The target was a DUF3577 domain-containing protein from Gammaproteobacteria.

Target sequence: MTTQTSTQYFNLHTTGIGYLNGIRQVQPKKGEPFWACRVAALTGSADKPEYRYFDMNIVGDETAKLVQRCQDAVEANKKVLISFVMSDLWVDTFTYSTNTQHHKKGDTGVALKGRLIRIKSIKIDGELRYQETRKDESA

Starting nanobody, numbered sequentially along the chain: QLQLVESGGGLVQAGGSLRLSCTASGSTYKMGWFRQGPGKEREFVASIRSSGDSTYYVDSVKGRFTISRDNAKNTLYLQMNSLKSEDTAVYYCAAVPEDDPNYEYHWGKGTRVTVSS

The two are predicted to dock like this:
Amino acid sequence: MTTQTSTQYFNLHTTGIGYLNGIRQVQPKKGEPFWACRVAALTGSADKPEYRYFDMNIVGDETAKLVQRCQDAVEANKKVLISFVMSDLWVDTFTYSTNTQHHKKGDTGVALKGRLIRIKSIKIDGELRYQETRKDESA
Amino acid sequence: QLQLVESGGGLVQAGGSLRLSCTASGSTYKMGWFRQGPGKEREFVASIRSSGDSTYYVDSVKGRFTISRDNAKNTLYLQMNSLKSEDTAVYYCAAVPEDDPNYEYHWGKGTRVTVSS
């Protein structure tokens, strides 16, 4: 504990590009509803891309509004590609409630979780629809 | 494996009505209808959430089509009124299973709707 005069916050950030799905509003048992989504983040080479799937709680009014603007496109099964910043990273487990191709009801699943804190750009079916404007910040 | 079975398609005169049904074999997060007209790509028509009853429609059907569901029967409905010749298509039931990790649509086999002038 060595801080002198100010409190600093640690940033555990992950940046990437991925396909946006699963836009939904979540009602917790306690507290206000929040928006959530799922991002299939691209990894590997462009020739043979691989995906890592993140369930994200959406943080901040502007980010939530940007995601909500994509709802019609996601509902229409369009490809919504975002450039994003996710904070934190944690793992949750869950129990499958139905059979799937690779899992039986009752099996334990694993979810990678994070907070979607920033969207830098949005493309829908390859067309740019949003680009973050740079900001000049004064300390 | 989620199974989706559509019914209710047929031939109808322009201005008429049809009601489509789709039964799902398991719990879903959302269900919807897509359609594919002759020589066209499949397009979104409407969707509904399993909880909260939030609905979404493509602009061309707003005011004419109504999506609904009966959660007790795992059955989805599409009431199509004031039908037009451009509504002629194969209509596909689509659903996202409750715990699908990818939030991807699963598809039915389709039911044909023909609107004659």

All structures and binding outcomes described here were computed, and none was measured experimentally.

## Variant 1: Y103T

Binder Y103, which lay against target G22, R24 and R38 and hydrogen-bonded to R24, was replaced by threonine. Computed binding went down sharply, and the starting sequence remained the working design. The variant could not be placed reliably on the target. Threonine is short and branches close to the backbone, so it probably could not cover the same surface.

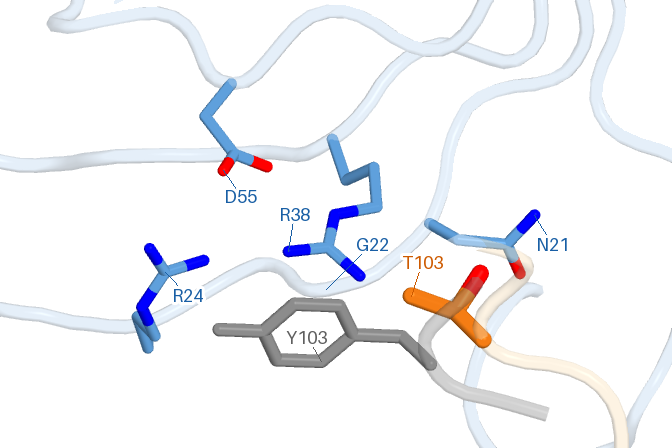
Y103T beside target G22, R24 and R38, with the old side chain gray, the new one orange and target residues blue. These views use one predicted model apiece and draw its polar contacts as dashes; the text goes by what most predictions agree on, which may be fewer bonds.

## Variant 2: R49N, V96I, E98L

Of these three binder residues, only R49 had a steady contact, a salt bridge to target E75. The combination was predicted to be very harmful and was dropped. No dependable binding geometry emerged. Loss of the charge pair was a plausible cause, although no substitution was tested alone.

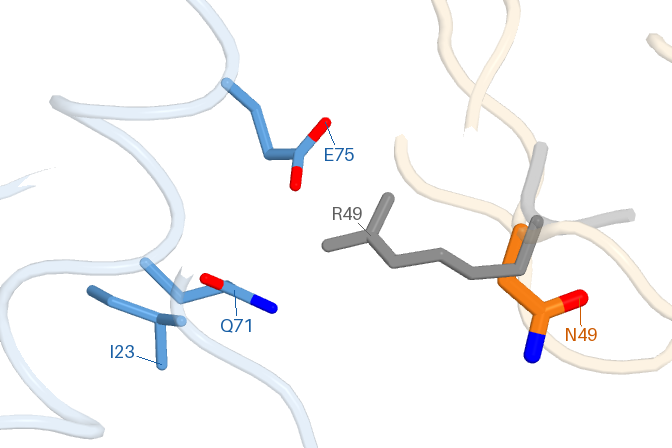
R49N near target I23, Q71 and E75, with the variant superimposed on the earlier pose.

## Variant 3: Y29W, P97V, E98L

Binder Y29 rested on target R24 and hydrogen-bonded to the I23 backbone, whereas binder P97 and E98 made no lasting contact. The variant was predicted to bind more tightly and became the working design. W29 lacked the hydrogen bond but covered target G22 and R24, while L98 grazed target R38 and V97 had no steady partner. The broader ring may have helped, but this comparison could not separate the three substitutions.

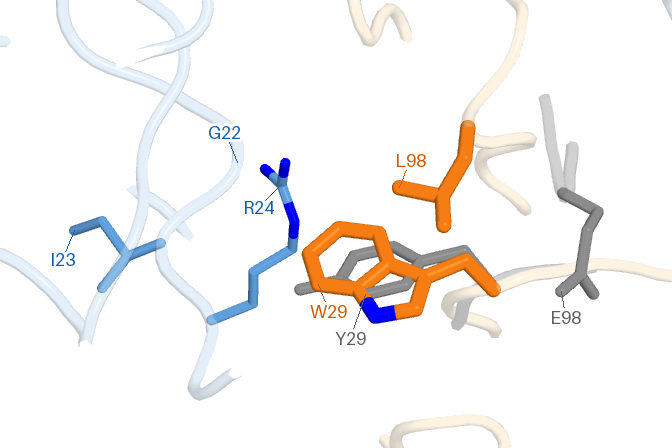
Y29W and E98L with target G22, I23 and R24.

## Variant 4: R49Y, L98A, N102Y

Binder R49 paired with target E75 and hydrogen-bonded to the I23 backbone. L98 brushed target R38, and N102 both touched and hydrogen-bonded to target Y53. Replacing all three was predicted to destabilize the complex greatly, and the variant was discarded.

The binder shifted. Y49 met target G22 and R24 and hydrogen-bonded to E75, but A98 and Y102 had no steady contacts. Binder W29 left target R24, F34 left target N77, and Y56 lost its hydrogen bond to target Q71. The new ring may have competed with W29 for one patch.

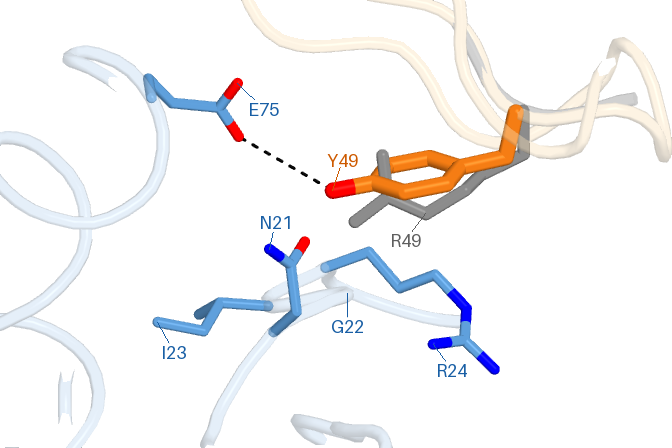
R49Y near target G22, R24 and E75, with the old binder superimposed on the new pose.

## Variant 5: K30R

Binder K30 lay against target E75 and formed a salt bridge with it. The arginine variant was expected to be a much weaker binder, so lysine stayed. R30 still touched E75 and hydrogen-bonded to target N21, but the salt bridge was absent. Its bulkier charged group apparently fitted this site less well.

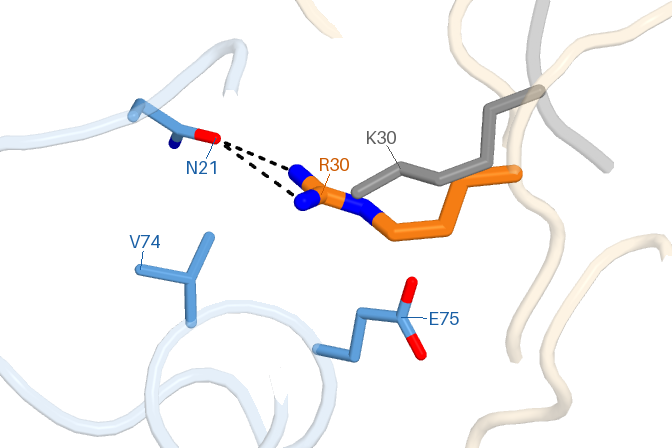
K30R with target N21, V74 and E75.

## Variant 6: Y105K

Binder Y105 leaned on target N77 and hydrogen-bonded to the E75 backbone. With lysine, computed binding fell steeply, and the change was rejected. K105 made only a hydrogen bond to N77, while binder F34 lost target A76 and P101 lost its backbone hydrogen bond to target R38. The rigid ring probably helped seat the binder as a flexible chain could not.

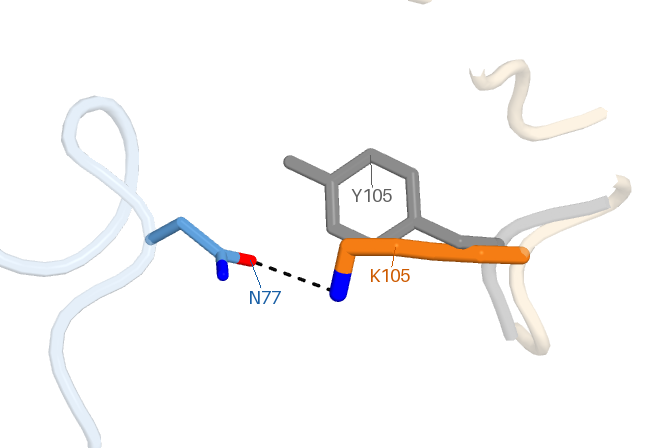
Y105K beside target N77, with the old binder superimposed on the new pose.

## Variant 7: D99K, D100E, N102I

Binder D99 touched target Y96 and hydrogen-bonded to both the backbone and side chain of S97. The D100 backbone bonded to target R38, and N102 engaged target Y53. Together the substitutions were predicted to be highly harmful, and none was kept. The resulting pose was uncertain. Charge reversal at position 99 was one possible cause, since a lysine side chain cannot accept hydrogen bonds as aspartate does.

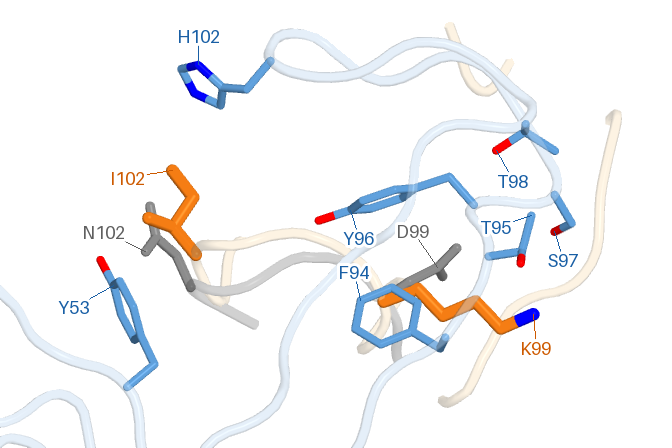
D99K and N102I with target Y53, Y96 and S97.

## Variant 8: W29Y

Binder W29, which covered target G22 and R24, was returned to tyrosine. The variant was predicted to bind far more weakly, so tryptophan was retained. Y29 only skimmed those residues. Contacts elsewhere rearranged: binder D99 gained a hydrogen bond to target T100, for example, while P101 lost its bond to target R38. This isolated reversal suggested that the larger ring mattered, perhaps because glycine leaves backbone exposed for a flat group to cover.

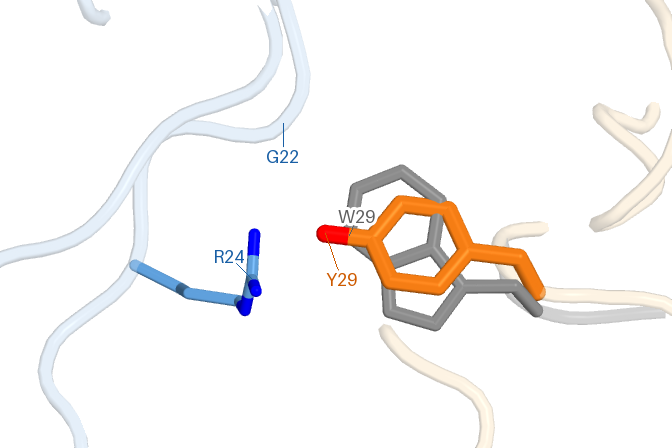
W29Y beside target G22 and R24, with the old binder superimposed on the new pose.

## Variant 9: K30I, D100E, Y103D

Binder K30 paired with target E75, the D100 backbone bonded to target R38, and Y103 rested on target G22 and R38. Computed binding dropped heavily, leaving the working design unchanged. No reliable pose was found. Removing both a salt bridge and a large packing group could account for this, although their shares were unresolved.

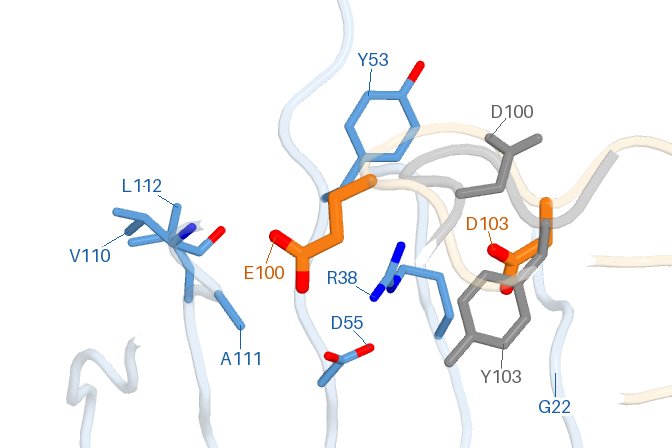
Y103D and D100E near target G22, R38 and Y53, with the variant superimposed on the earlier pose.

## Variant 10: Y103L

Leucine replaced binder Y103, the ring lying against target G22 and R38. The substitution was predicted to be helpful and entered the working design. L103 contacted target N21 and R38, and the binder's L98 backbone gained a hydrogen bond to R38. K30 lost its packing against target E75 but kept the salt bridge. Set beside the threonine result, this suggested that the site needed sufficient nonpolar reach but not an aromatic ring.

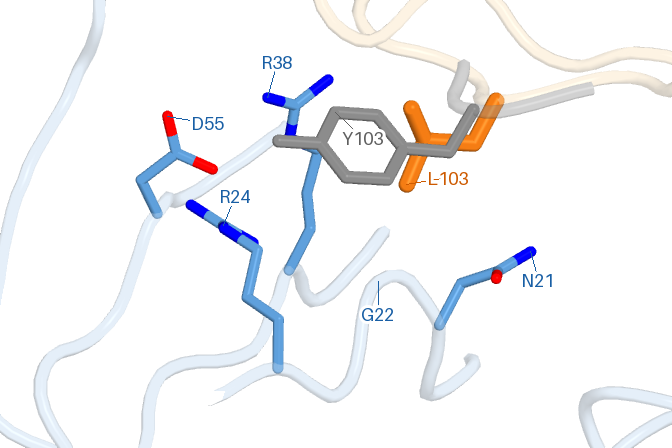
Y103L with target N21, G22 and R38.

## Variant 11: K30R

Binder K30, now contacting target E75 through its salt bridge alone, was again changed to arginine. This was predicted to destabilize the complex markedly and was not adopted. R30 hydrogen-bonded to target N21 and this time kept the salt bridge, while binder P101 lost its backbone bond to target R38. A broken charge pair therefore could not explain both arginine results. The reach toward N21, common to both, may have disturbed the fit.

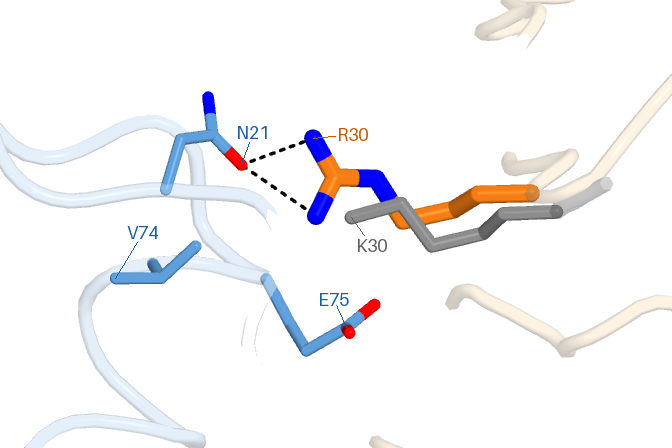
K30R beside target N21, V74 and E75.

## Variant 12: N102Q

Binder N102, which touched target Y53, was lengthened by one methylene group. Computed binding went down, and asparagine was kept. Q102 still met Y53, but binder F34 lost target A76 and Y105 lost its bond to the target E75 backbone. The extra length may have nudged the binder away from the target helix.

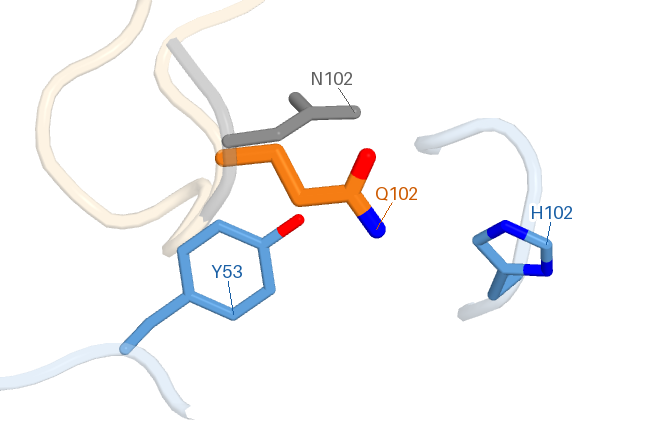
N102Q with target Y53 and H102.

## Variant 13: K30F, L103Y, Y105N

Binder K30 paired with target E75, L103 touched target N21 and R38, and Y105 engaged target N77 and the E75 backbone. A far weaker binder was expected from this combination, which was set aside. Its placement on the target remained uncertain. Changing two partners of E75 at once, along with reversing a favorable substitution, probably removed too much support.

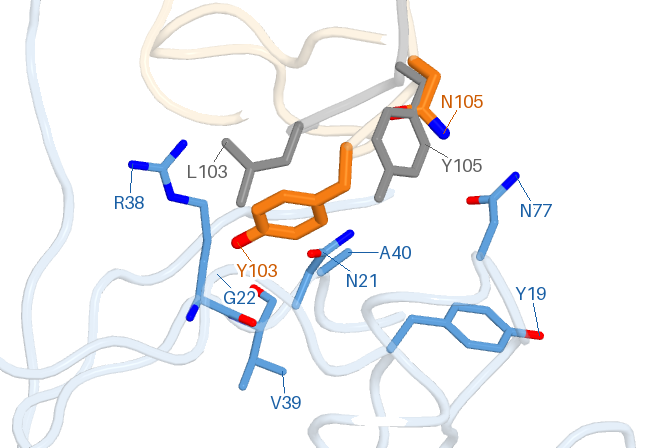
L103Y and Y105N near target N21, R38 and N77, with the variant superimposed on the earlier pose.

## Variant 14: L98D

Binder L98 lay against target R24 and bonded through its backbone to R38. Aspartate was predicted to be strongly harmful, so leucine remained. D98 made only glancing contact with target R38 and S97, although binder N102 gained a hydrogen bond to target Y53. Nearby arginines did not make an acid favorable, probably because their long side chains served here as packing surfaces.

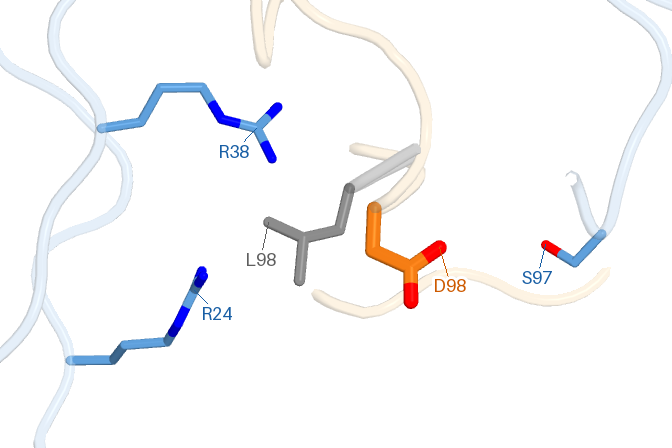
L98D with target R24, R38 and S97.

## Variant 15: D100L

Binder D100 contacted target R38 only through a backbone hydrogen bond. Leucine was predicted to stabilize the complex and was carried into the working design. L100 preserved that bond and also settled against target T100. An otherwise unengaged side-chain position had apparently acquired useful nonpolar contact.

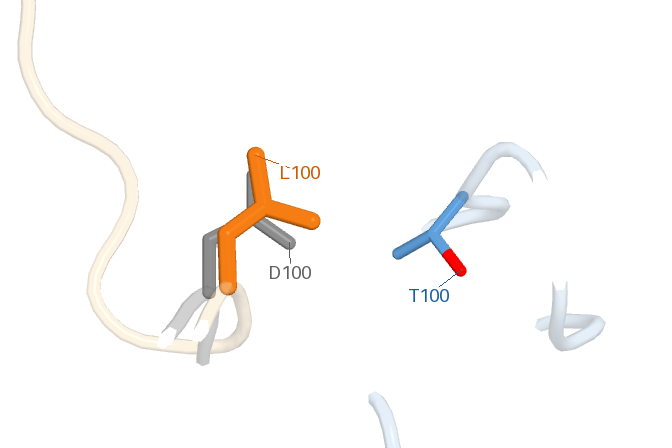
D100L beside target T100.

## Variant 16: L98E, L100D, L103Y

Binder L98 touched target R24, L100 touched target T100, and both backbones bonded to target R38. L103 met target N21 and R38, with a backbone bond to N21. Restoring the starting residues gave a variant predicted to bind more weakly, and the leucines stayed. E98 and D100 merely brushed target S97 and R38, respectively, whereas Y103 contacted target N21, G22 and R38 and hydrogen-bonded to R24. Those contacts seemingly could not replace what the leucines had provided together.

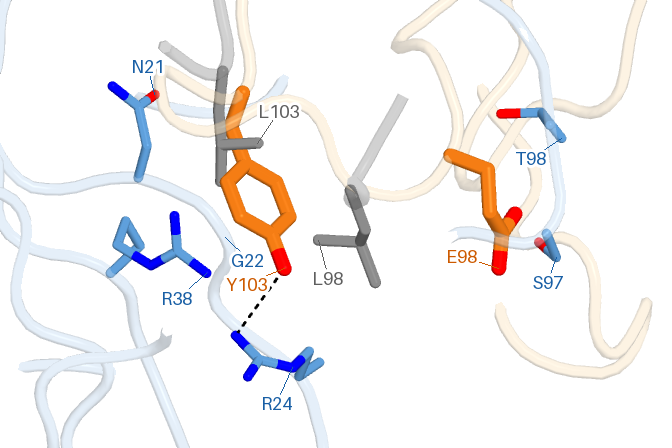
L103Y and L98E with target N21, R24, R38 and S97.

## Variant 17: K30R, L100D, N102S

Binder K30 paired with target E75, L100 engaged target R38 and T100, and N102 touched target Y53. Computed binding declined, and the working design stood. R30 kept the salt bridge and reached target N21, D100 kept only the backbone bond, and S102 still met Y53. The binder's N-terminus gained contacts with target T98 and N99, and F44 with target N77, but F34 lost target A76, and F44 and S47 lost target E75. A looser hold on the helix may have outweighed the gains.

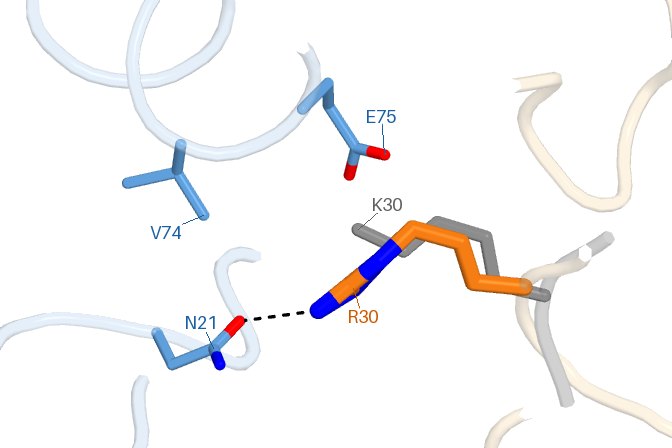
K30R near target N21, V74 and E75.

## What the predictions favored

The best design carried Y29W, P97V, E98L, D100L and Y103L. Its interface was modelled with confidence, and it was predicted to bind far more tightly than the starting nanobody.

Final sequence: QLQLVESGGGLVQAGGSLRLSCTASGSTWKMGWFRQGPGKEREFVASIRSSGDSTYYVDSVKGRFTISRDNAKNTLYLQMNSLKSEDTAVYYCAAVVLDLPNLEYHWGKGTRVTVSS

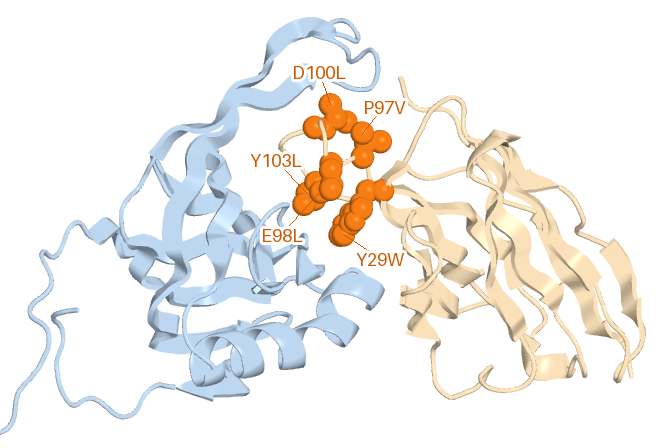
The final complex, with the target pale blue, the binder pale orange and side chains that differ from the start as orange spheres.

The predictions favored a binder that surrounded target E75 with charged and polar partners: K30 and R49 for salt bridges, and S47 and Y105 for hydrogen bonds. Binder F34, F44 and Y56 added aromatic packing around that helix, and E104 paired with target K79, although these four and S47 were never varied.

Across target N21, G22, R24 and R38, the preference was for nonpolar bulk, with tryptophan at binder position 29 and leucines at 98 and 103, while the binder's backbone supplied hydrogen bonds. Leucine at 100 extended the packing to target T100. Binder D99 offered a hydrogen-bond acceptor to target S97, though it was never changed alone, and asparagine at 102 fared better than glutamine beside target Y53.

The predictions argued against arginine at 30, the smaller tyrosine ring at 29, aspartate at 98, threonine at 103 and lysine at 105. Less directly, they also discouraged removing R49, since both combinations that did so greatly lowered computed binding.